Mutating a helical minibinder against a Mesorhizobium ankyrin repeat protein

The starting design is a 72-residue minibinder with two helices: DKKSLRKKRKIFRRMFRILRKIMKLMREIEEAEKDKGSDKKELKKLKKQLSQLEFKLEELRAEYDKMSEEDD

Its target is an ankyrin repeat domain-containing protein from an unclassified Mesorhizobium, possibly just one domain of it: MRIIKIFSVISITAIISGYCDRGGDLFDAIISKNTDKAEAALKSGYDANCTTTDGVTPLLAAVNGKDISMVELILKYNGNPNTTYGGASPLYFAAIANCVECAQKIISYGGRFLADPVQISYLKNYKHTESAFWQSIISKDSKKN

The predicted pose of the binder on its target:
Amino acid sequence: MRIIKIFSVISITAIISGYCDRGGDLFDAIISKNTDKAEAALKSGYDANCTTTDGVTPLLAAVNGKDISMVELILKYNGNPNTTYGGASPLYFAAIANCVECAQKIISYGGRFLADPVQISYLKNYKHTESAFWQSIISKDSKKN
Amino acid sequence: DKKSLRKKRKIFRRMFRILRKIMKLMREIEEAEKDKGSDKKELKKLKKQLSQLEFKLEELRAEYDKMSEEDD
């Protein structure tokens, strides 16, 4: 009880203060593309679903860097493939980045394409989204797979 | 090293703050387009702002990617 209380206070304070950071070690590892260091942080109990002050998750940061190994690592440690940033899921940001392998990993862990009509319209301005791969994802939203 | 990582973190945070501004501005543009009483000059101004933010985001992304290459 007391140990849980102490850890809860420290963890909550770190999250409230706006780092995903009982050690910014996880985000620093993601930013540095250092998969070994990220895995060490995750194995030591760092939260795969914490957020920066700006609401950025580890998975979104990895997708932003197009780091397929990091994307899979975060998903393996229960990073939520459906967490939203501004209402859009990680698949939306994989489409912006044209990271097909990022998208394939996210889908294999249960990620869905979530975006509102304004976001979808903006995404279609990117020529690469005309591909069959991205069109199948953008048009599919409720089918069982 | 610590100095390089600190700089990458700052660029990383700026990229997402600009992305958040872009997402907000996209909704303002959509709302203005739906409002038939909207000033077409104001809509054009909003779209120019969007283009400027997108250009800045691409600059920051290029700088971020270059730093990742240099650190390896």
């Amino acid at each position: 009880m007391r140990i849980i209380k102490i850890f809860s206070v420290i963890s909550i304070t770190a999250i409230i203060s706006g780092y995903c950071d009982r050690g910014g070690d996880l985000f620093d590892a993601i930013i540095s593309k250092n998969t070994d260091k990220a895995e060490a942080a995750l194995k030591s109990g760092y939260d795969a679903n914490c957020t920066t002050t700006d609401g950025v998750t580890p998975l979104l940061a990895a997708v932003n860097g197009k780091d397929i190994s990091m994307v899979e690592l975060i998903l393996k440690y229960n990073g939520n493939p459906n967490t939203t940033y501004g209402g859009a899921s990680p698949l939306y940001f994989a489409a912006i980045a044209n990271c097909v392998e990022c998208a394939q990993k996210i889908i294999s862990y249960g990620g869905r394409f979530l975006a509102d009509p304004v976001q979808i319209s903006y995404l279609k301005n990117y020529k690469h989204t005309e591909s069959a791969f991205w069109q199948s994802i953008i048009s599919k939203d409720s089918k069982k797979n | 090293d610590k100095k390089s990582l600190r700089k990458k973190r700052k660029i990383f945070r700026r990229m997402f703050r600009i992305l958040r501004k872009i997402m907000k501005l996209m909704r303002e543009i959509e709302e203005a387009e739906k409002d038939k009483g909207s000033d077409k000059k104001e809509l054009k101004k909003l779209k120019k702002q969007l283009s400027q933010l997108e250009f800045k985001l691409e600059e920051l992304r290029a700088e971020y990617d270059k730093m990742s290459e240099e650190d390896d």

Binder helix 1 supplies most of the interface. L5, K8 and F12 gather around target I31, F16 lies against target V56, L60, N64 and Y85, and I22 and M26 reach target Y122. Along the way, R9, R17 and R27 form salt bridges with target D28, D54 and D116. From helix 2, E54 hydrogen-bonds to target Y122 and R61 to target N64.

All structures and outcomes here are computed predictions, and none has been checked by experiment. Each design is made from, and compared with, the best so far, called the incumbent. Mutations are always in the binder.

1. R20G gives a predicted loss. R20, in helix 1, only grazes target D54 and Y85, and glycine keeps no stable contact. So little is lost at the interface that the cost may instead come from glycine's poor helix propensity.

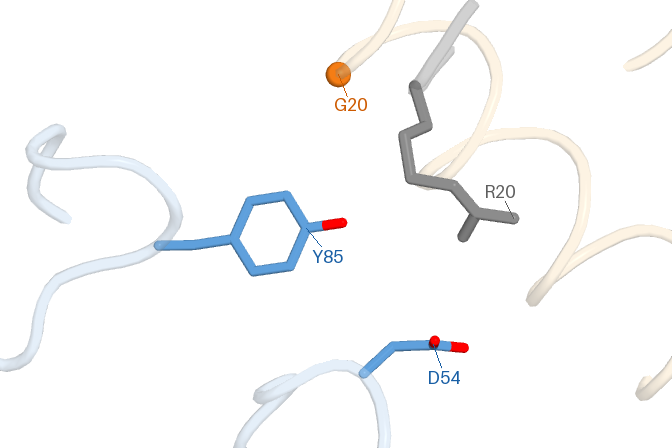
R20G beside target D54 and Y85, with the old side chain in gray, the new one in orange and target residues in blue. Here and below, any dashes link polar atoms that lie close in one sampled model; the text counts only contacts that most of the models share.

2. I22M with M26F underperforms in silico. Both helix 1 positions still rest on target Y122, and F26 adds target V118 and S121, but the backbone hydrogen bond from F16 to target Y85 disappears. The new side chains may seat the helix less well, though neither can be blamed alone.

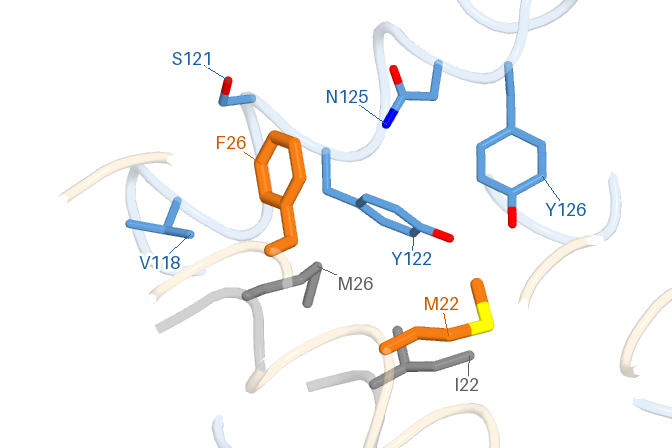
I22M and M26F near target V118, S121, Y122, N125 and Y126.

3. L57Y is expected to help, and this design becomes the incumbent. L57, in helix 2, has no lasting target contact, whereas tyrosine just reaches target I96, Y122 and Y126. L19 and M23 also settle against target Y122 and R20 hydrogen-bonds to target Y85, although E54 loses its bond to target Y122. With such light contact from the ring, the benefit may be partly indirect.

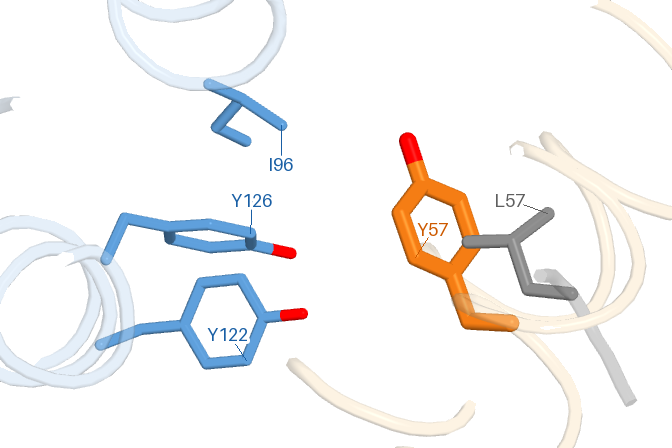
L57Y with target I96, Y122 and Y126.

4. K8E with F12Y makes predicted binding much weaker. In helix 1, E8 loses the lysine's hydrogen bond to the backbone of target I31. Y12 trades contact with target V56 for N64 and bonds to the backbone of target A61 and G65. Those bonds may not repay the cost of burying a hydroxyl, but the two mutations' effects cannot be separated.

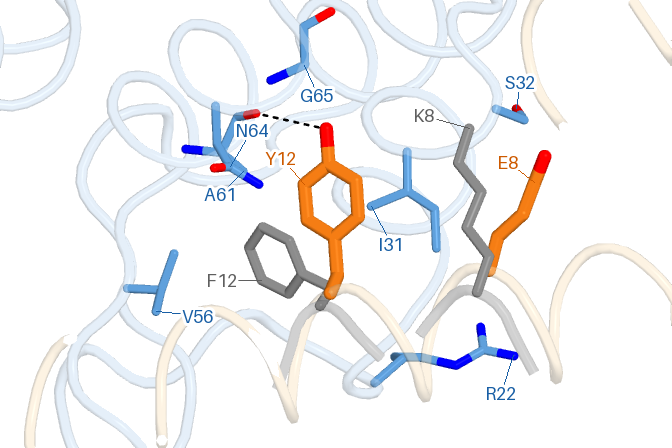
K8E and F12Y among target I31, S32, V56, A61, N64 and G65.

5. M23F with M26I brings a predicted gain, and both are carried forward. M23 touches target Q119 and Y122, while F23 spreads across target G86, Y92, F93 and Q119. I26 keeps the methionine's partners, target V118 and Y122, and E54 regains its hydrogen bond to the latter. A ring meeting an aromatic patch is a plausible reason, although isoleucine may contribute too.

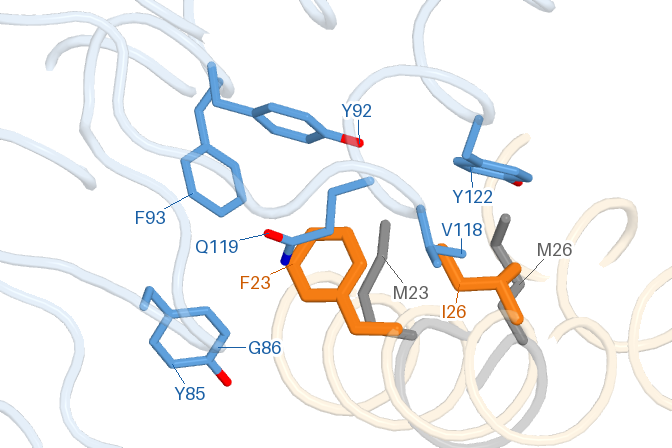
M23F and M26I with target G86, Y92, F93, V118, Q119 and Y122.

6. R27H with Y64L leaves predicted binding about level, so the incumbent stays. Histidine replaces a salt bridge to target D116 with a hydrogen bond and drops the bond to the backbone of target G86, while still touching target V118. In helix 2, leucine lies against target I31 as tyrosine does.

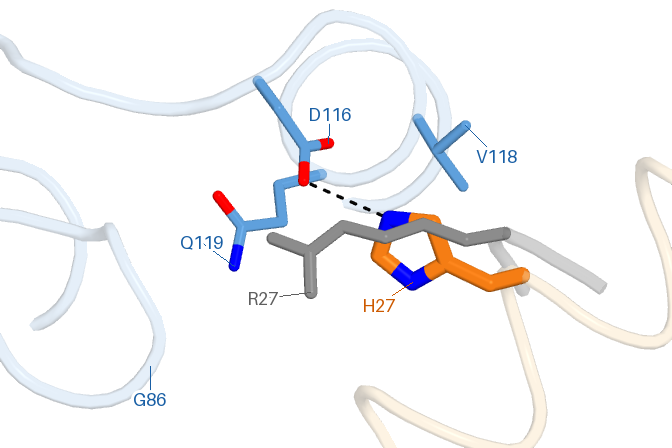
R27H near target G86, D116, V118 and Q119.

7. K8E with E58R is expected to hurt. Glutamate cannot donate the hydrogen bond that K8 gives to the backbone of target I31, and R58 in helix 2 merely brushes target N125 and Y126. F23 also slips off target G86 and F93. Both designs containing K8E fall behind, which casts suspicion on it without isolating it.

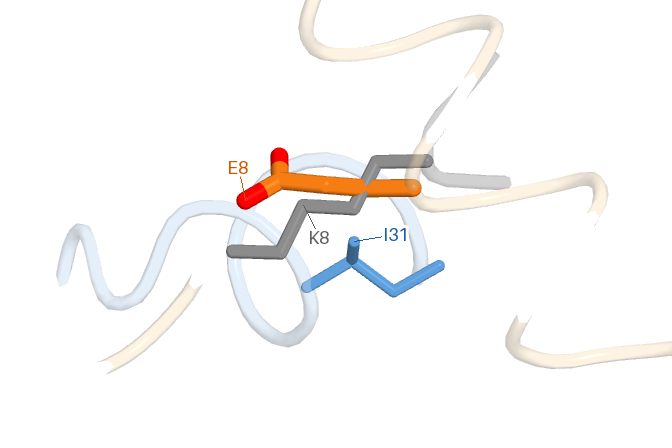
K8E next to target I31.

8. L5M makes no appreciable difference to the prediction and is not kept. Methionine covers target D28 and I31 just as leucine does, so this spot near the start of helix 1 seems to accept either shape.

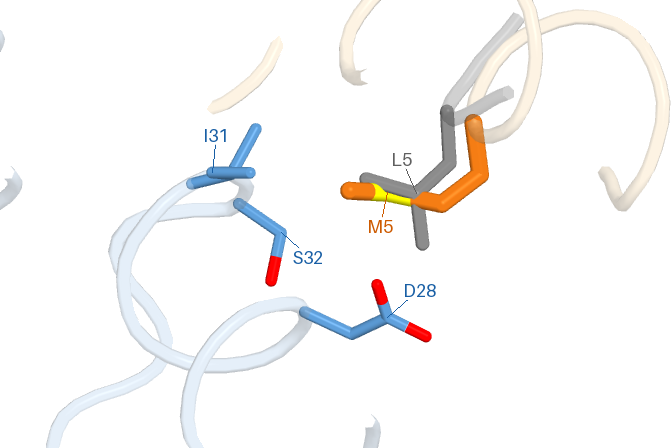
L5M with target D28, I31 and S32.

9. F12R produces a large predicted loss. Phenylalanine sits on a hydrophobic patch made of target I31, V56 and A61. Arginine finds no stable partner, and the whole binder shifts position. The likely reason is that this patch cannot compensate a buried charge.

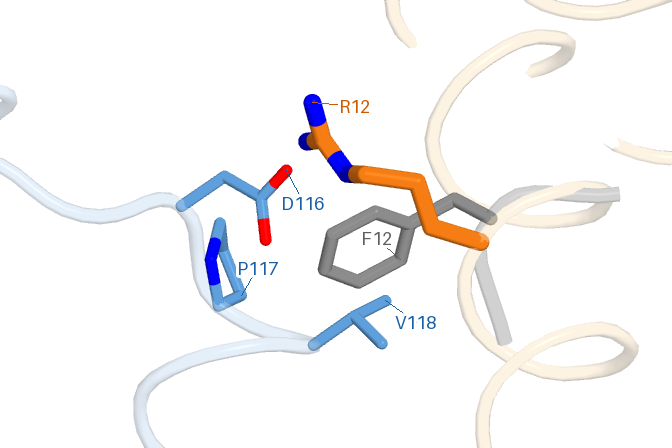
F12R, with the old binder laid onto the new pose, and target D116, P117 and V118.

10. F12V performs about as well as the incumbent in silico, and F12 stays. Valine only skims target F27, I31 and N64, while a hydrogen bond to the backbone of target I31 passes from K8 to Y64. Set beside F12R, this suggests that nonpolar character matters more here than the ring.

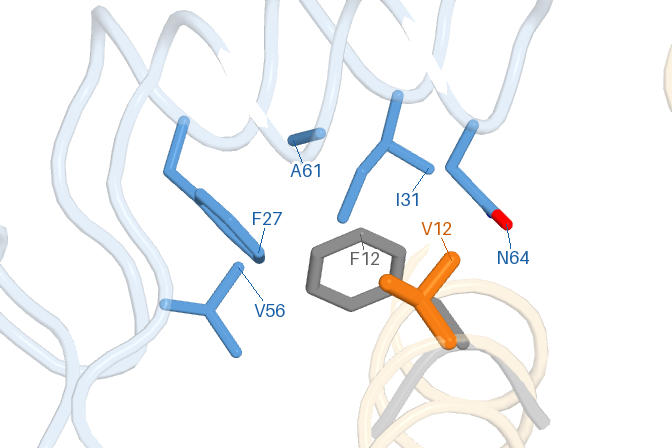
F12V among target F27, I31, V56, A61 and N64.

11. R17K is neutral by the model and is left behind. Lysine stays against target D54 but lacks the arginine's salt bridge, while R61 gains packing on target N64. That particular bridge appears dispensable.

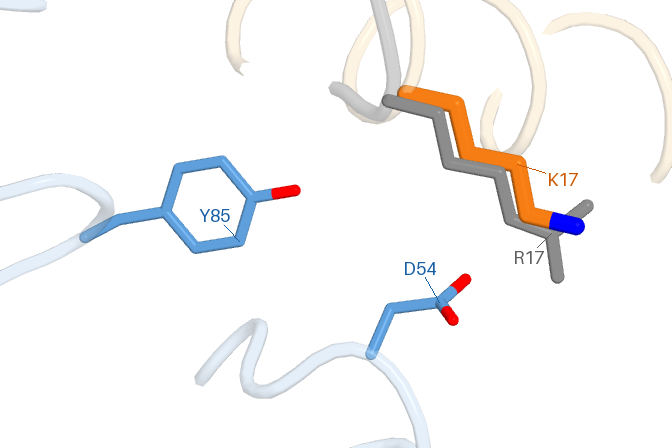
R17K beside target D54 and Y85.

12. F12I with S68I is less likely to bind, by the model. I12 touches target A61 and N64 but gives up target I31 and V56, and I68, late in helix 2, meets target K33 as serine does. K8 loses its bond to target I31, and F23 leaves target G86 and F93. Since valine is tolerated at 12, S68I may share the responsibility.

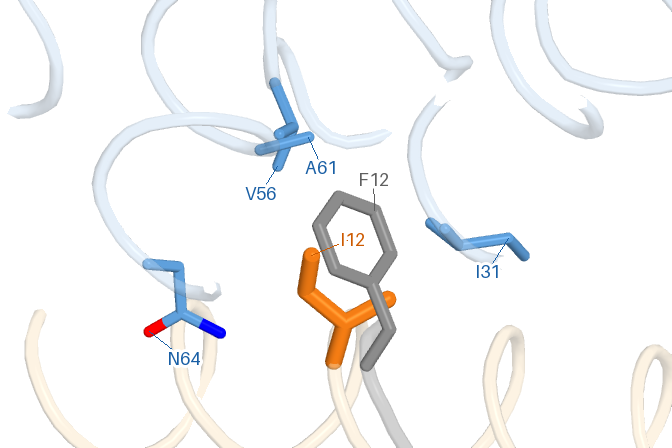
F12I with target I31, V56, A61 and N64.

13. L5Q leaves the prediction essentially unchanged and is not adopted. Glutamine exchanges leucine's packing on target D28 and I31 for a hydrogen bond to the backbone of that aspartate, so position 5 apparently need not be hydrophobic.

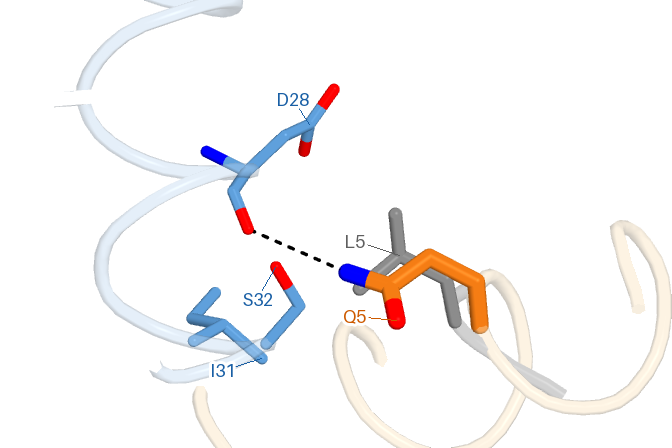
L5Q near target D28, I31 and S32.

14. E58D outperforms the incumbent in silico and replaces it. Glutamate hardly reaches target Y126, whereas aspartate forms a salt bridge with target K127. Elsewhere on helix 2, Y57 packs against target I96, R61 against target N64, and D65 pairs with target K66. The charge is the same, so the shorter side chain probably places it better and lets the helix sit more snugly.

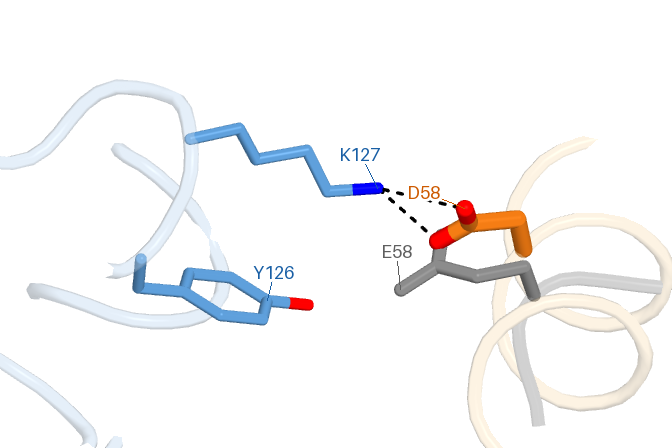
E58D with target Y126 and K127.

15. R27H, now alone, gives neither a predicted gain nor a loss, and arginine stays. The salt bridge to target D116 again becomes a hydrogen bond, with contact to target V118 preserved. A polar partner for that aspartate seems to be enough.

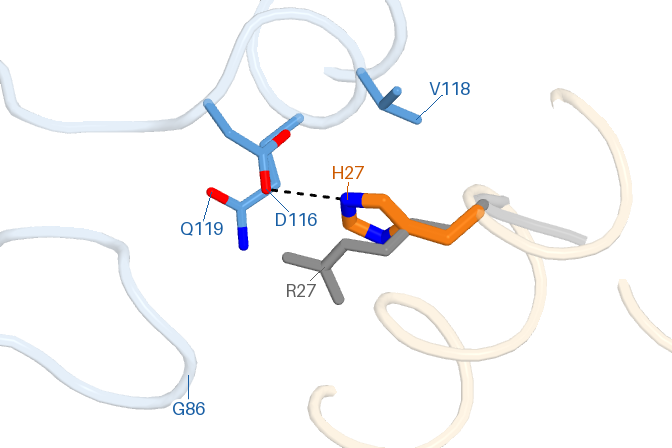
R27H beside target G86, D116, V118 and Q119.

16. D72N has little expected effect and is not kept. The binder's last residue loses its salt bridge to target K33, while S68 picks up contact with that lysine. Chain ends tend to be mobile and well solvated, which may make this ion pair worth little.

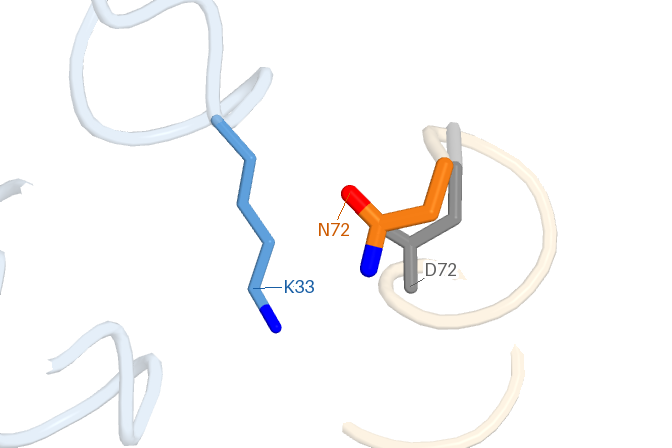
D72N next to target K33.

17. R61Q weakens predicted binding sharply. Arginine lies against target N64 and hydrogen-bonds to both its side chain and backbone, despite the like charge of target K66 nearby. The shorter glutamine holds no lasting contact. Y57 also loses target I96 and D58 loses target K127, suggesting that R61 anchors helix 2.

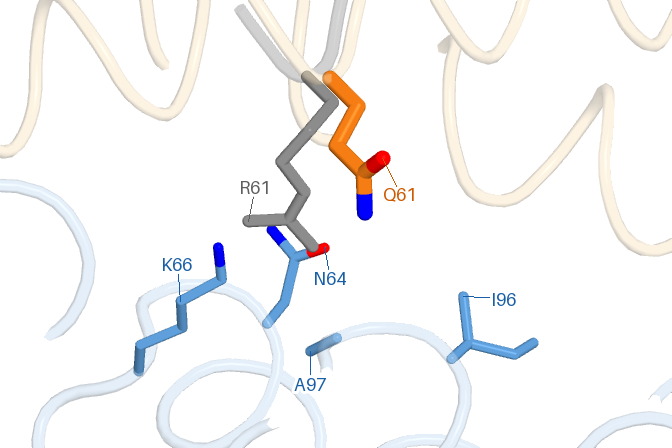
R61Q among target N64, K66, I96 and A97.

18. L5M with S68V comes out as a predicted loss. M5 retains target D28 and I31, and V68 makes fuller contact with target K33 than serine does. However, K8 loses its bond to target I31, R17 its packing on target D54, and D71 its contact with target S32. L5M alone is neutral on an earlier incumbent, so valine, a poor helix former, is the likelier cause.

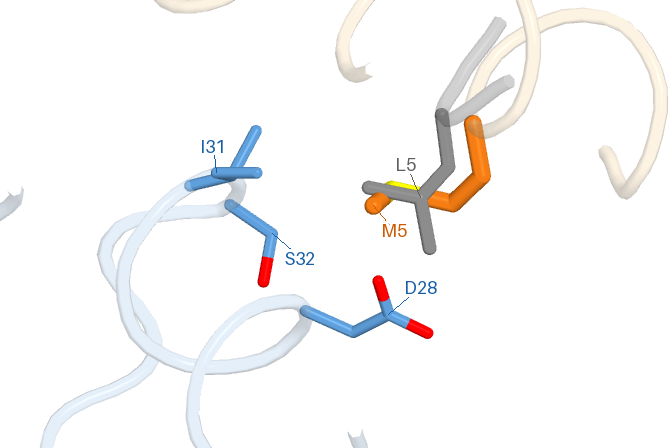
L5M beside target D28, I31 and S32.

19. I26L roughly ties in silico, so isoleucine remains. Leucine keeps target V118 and Y122 and gives up target Q119, which suggests that either aliphatic side chain can cover this patch.

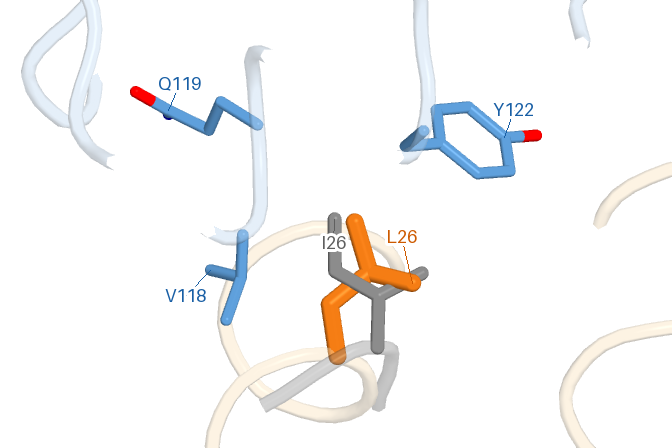
I26L with target V118, Q119 and Y122.

The best design overall carries M23F, M26I, L57Y and E58D: DKKSLRKKRKIFRRMFRILRKIFKLIREIEEAEKDKGSDKKELKKLKKQLSQLEFKYDELRAEYDKMSEEDD

Its predicted binding is far stronger than that of the starting design, and its interface is modelled with confidence.

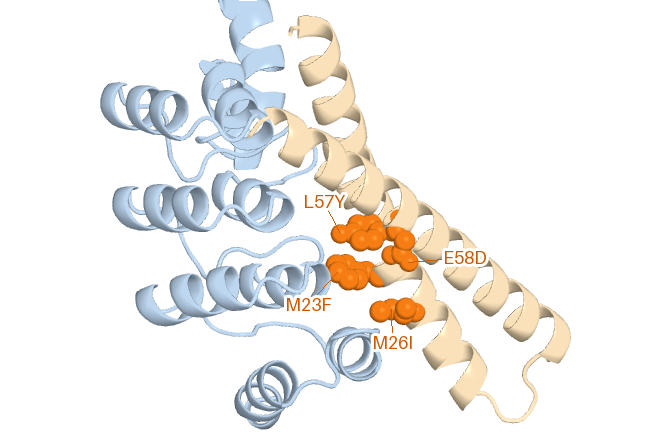
The final complex, with the target in pale blue, the binder in pale orange and side chains that differ from the start as orange spheres.

For this target, the predictions favor a nonpolar stripe along binder helix 1. Position 12, over target I31, V56 and A61, takes phenylalanine or valine, although the isoleucine design falls behind in a pair. F16 is centrally placed but never varied. Phenylalanine at 23, against target Y92 and F93, does well alongside isoleucine or leucine at 26, against target V118 and Y122.

On helix 2, they favor tyrosine at 57 near target I96, aspartate at 58 for target K127, and especially arginine at 61 for target N64. Binder positions 5, 17, 27, 64 and 72 tolerate the replacements tried, even where a salt bridge goes.

The clearest things to avoid, by the model, are arginine at 12, glutamine at 61 and glycine at 20. Evidence from paired mutations also argues, less firmly, for keeping lysine at 8 and avoiding tyrosine at 12, the I22M and M26F combination, and valine or isoleucine at 68.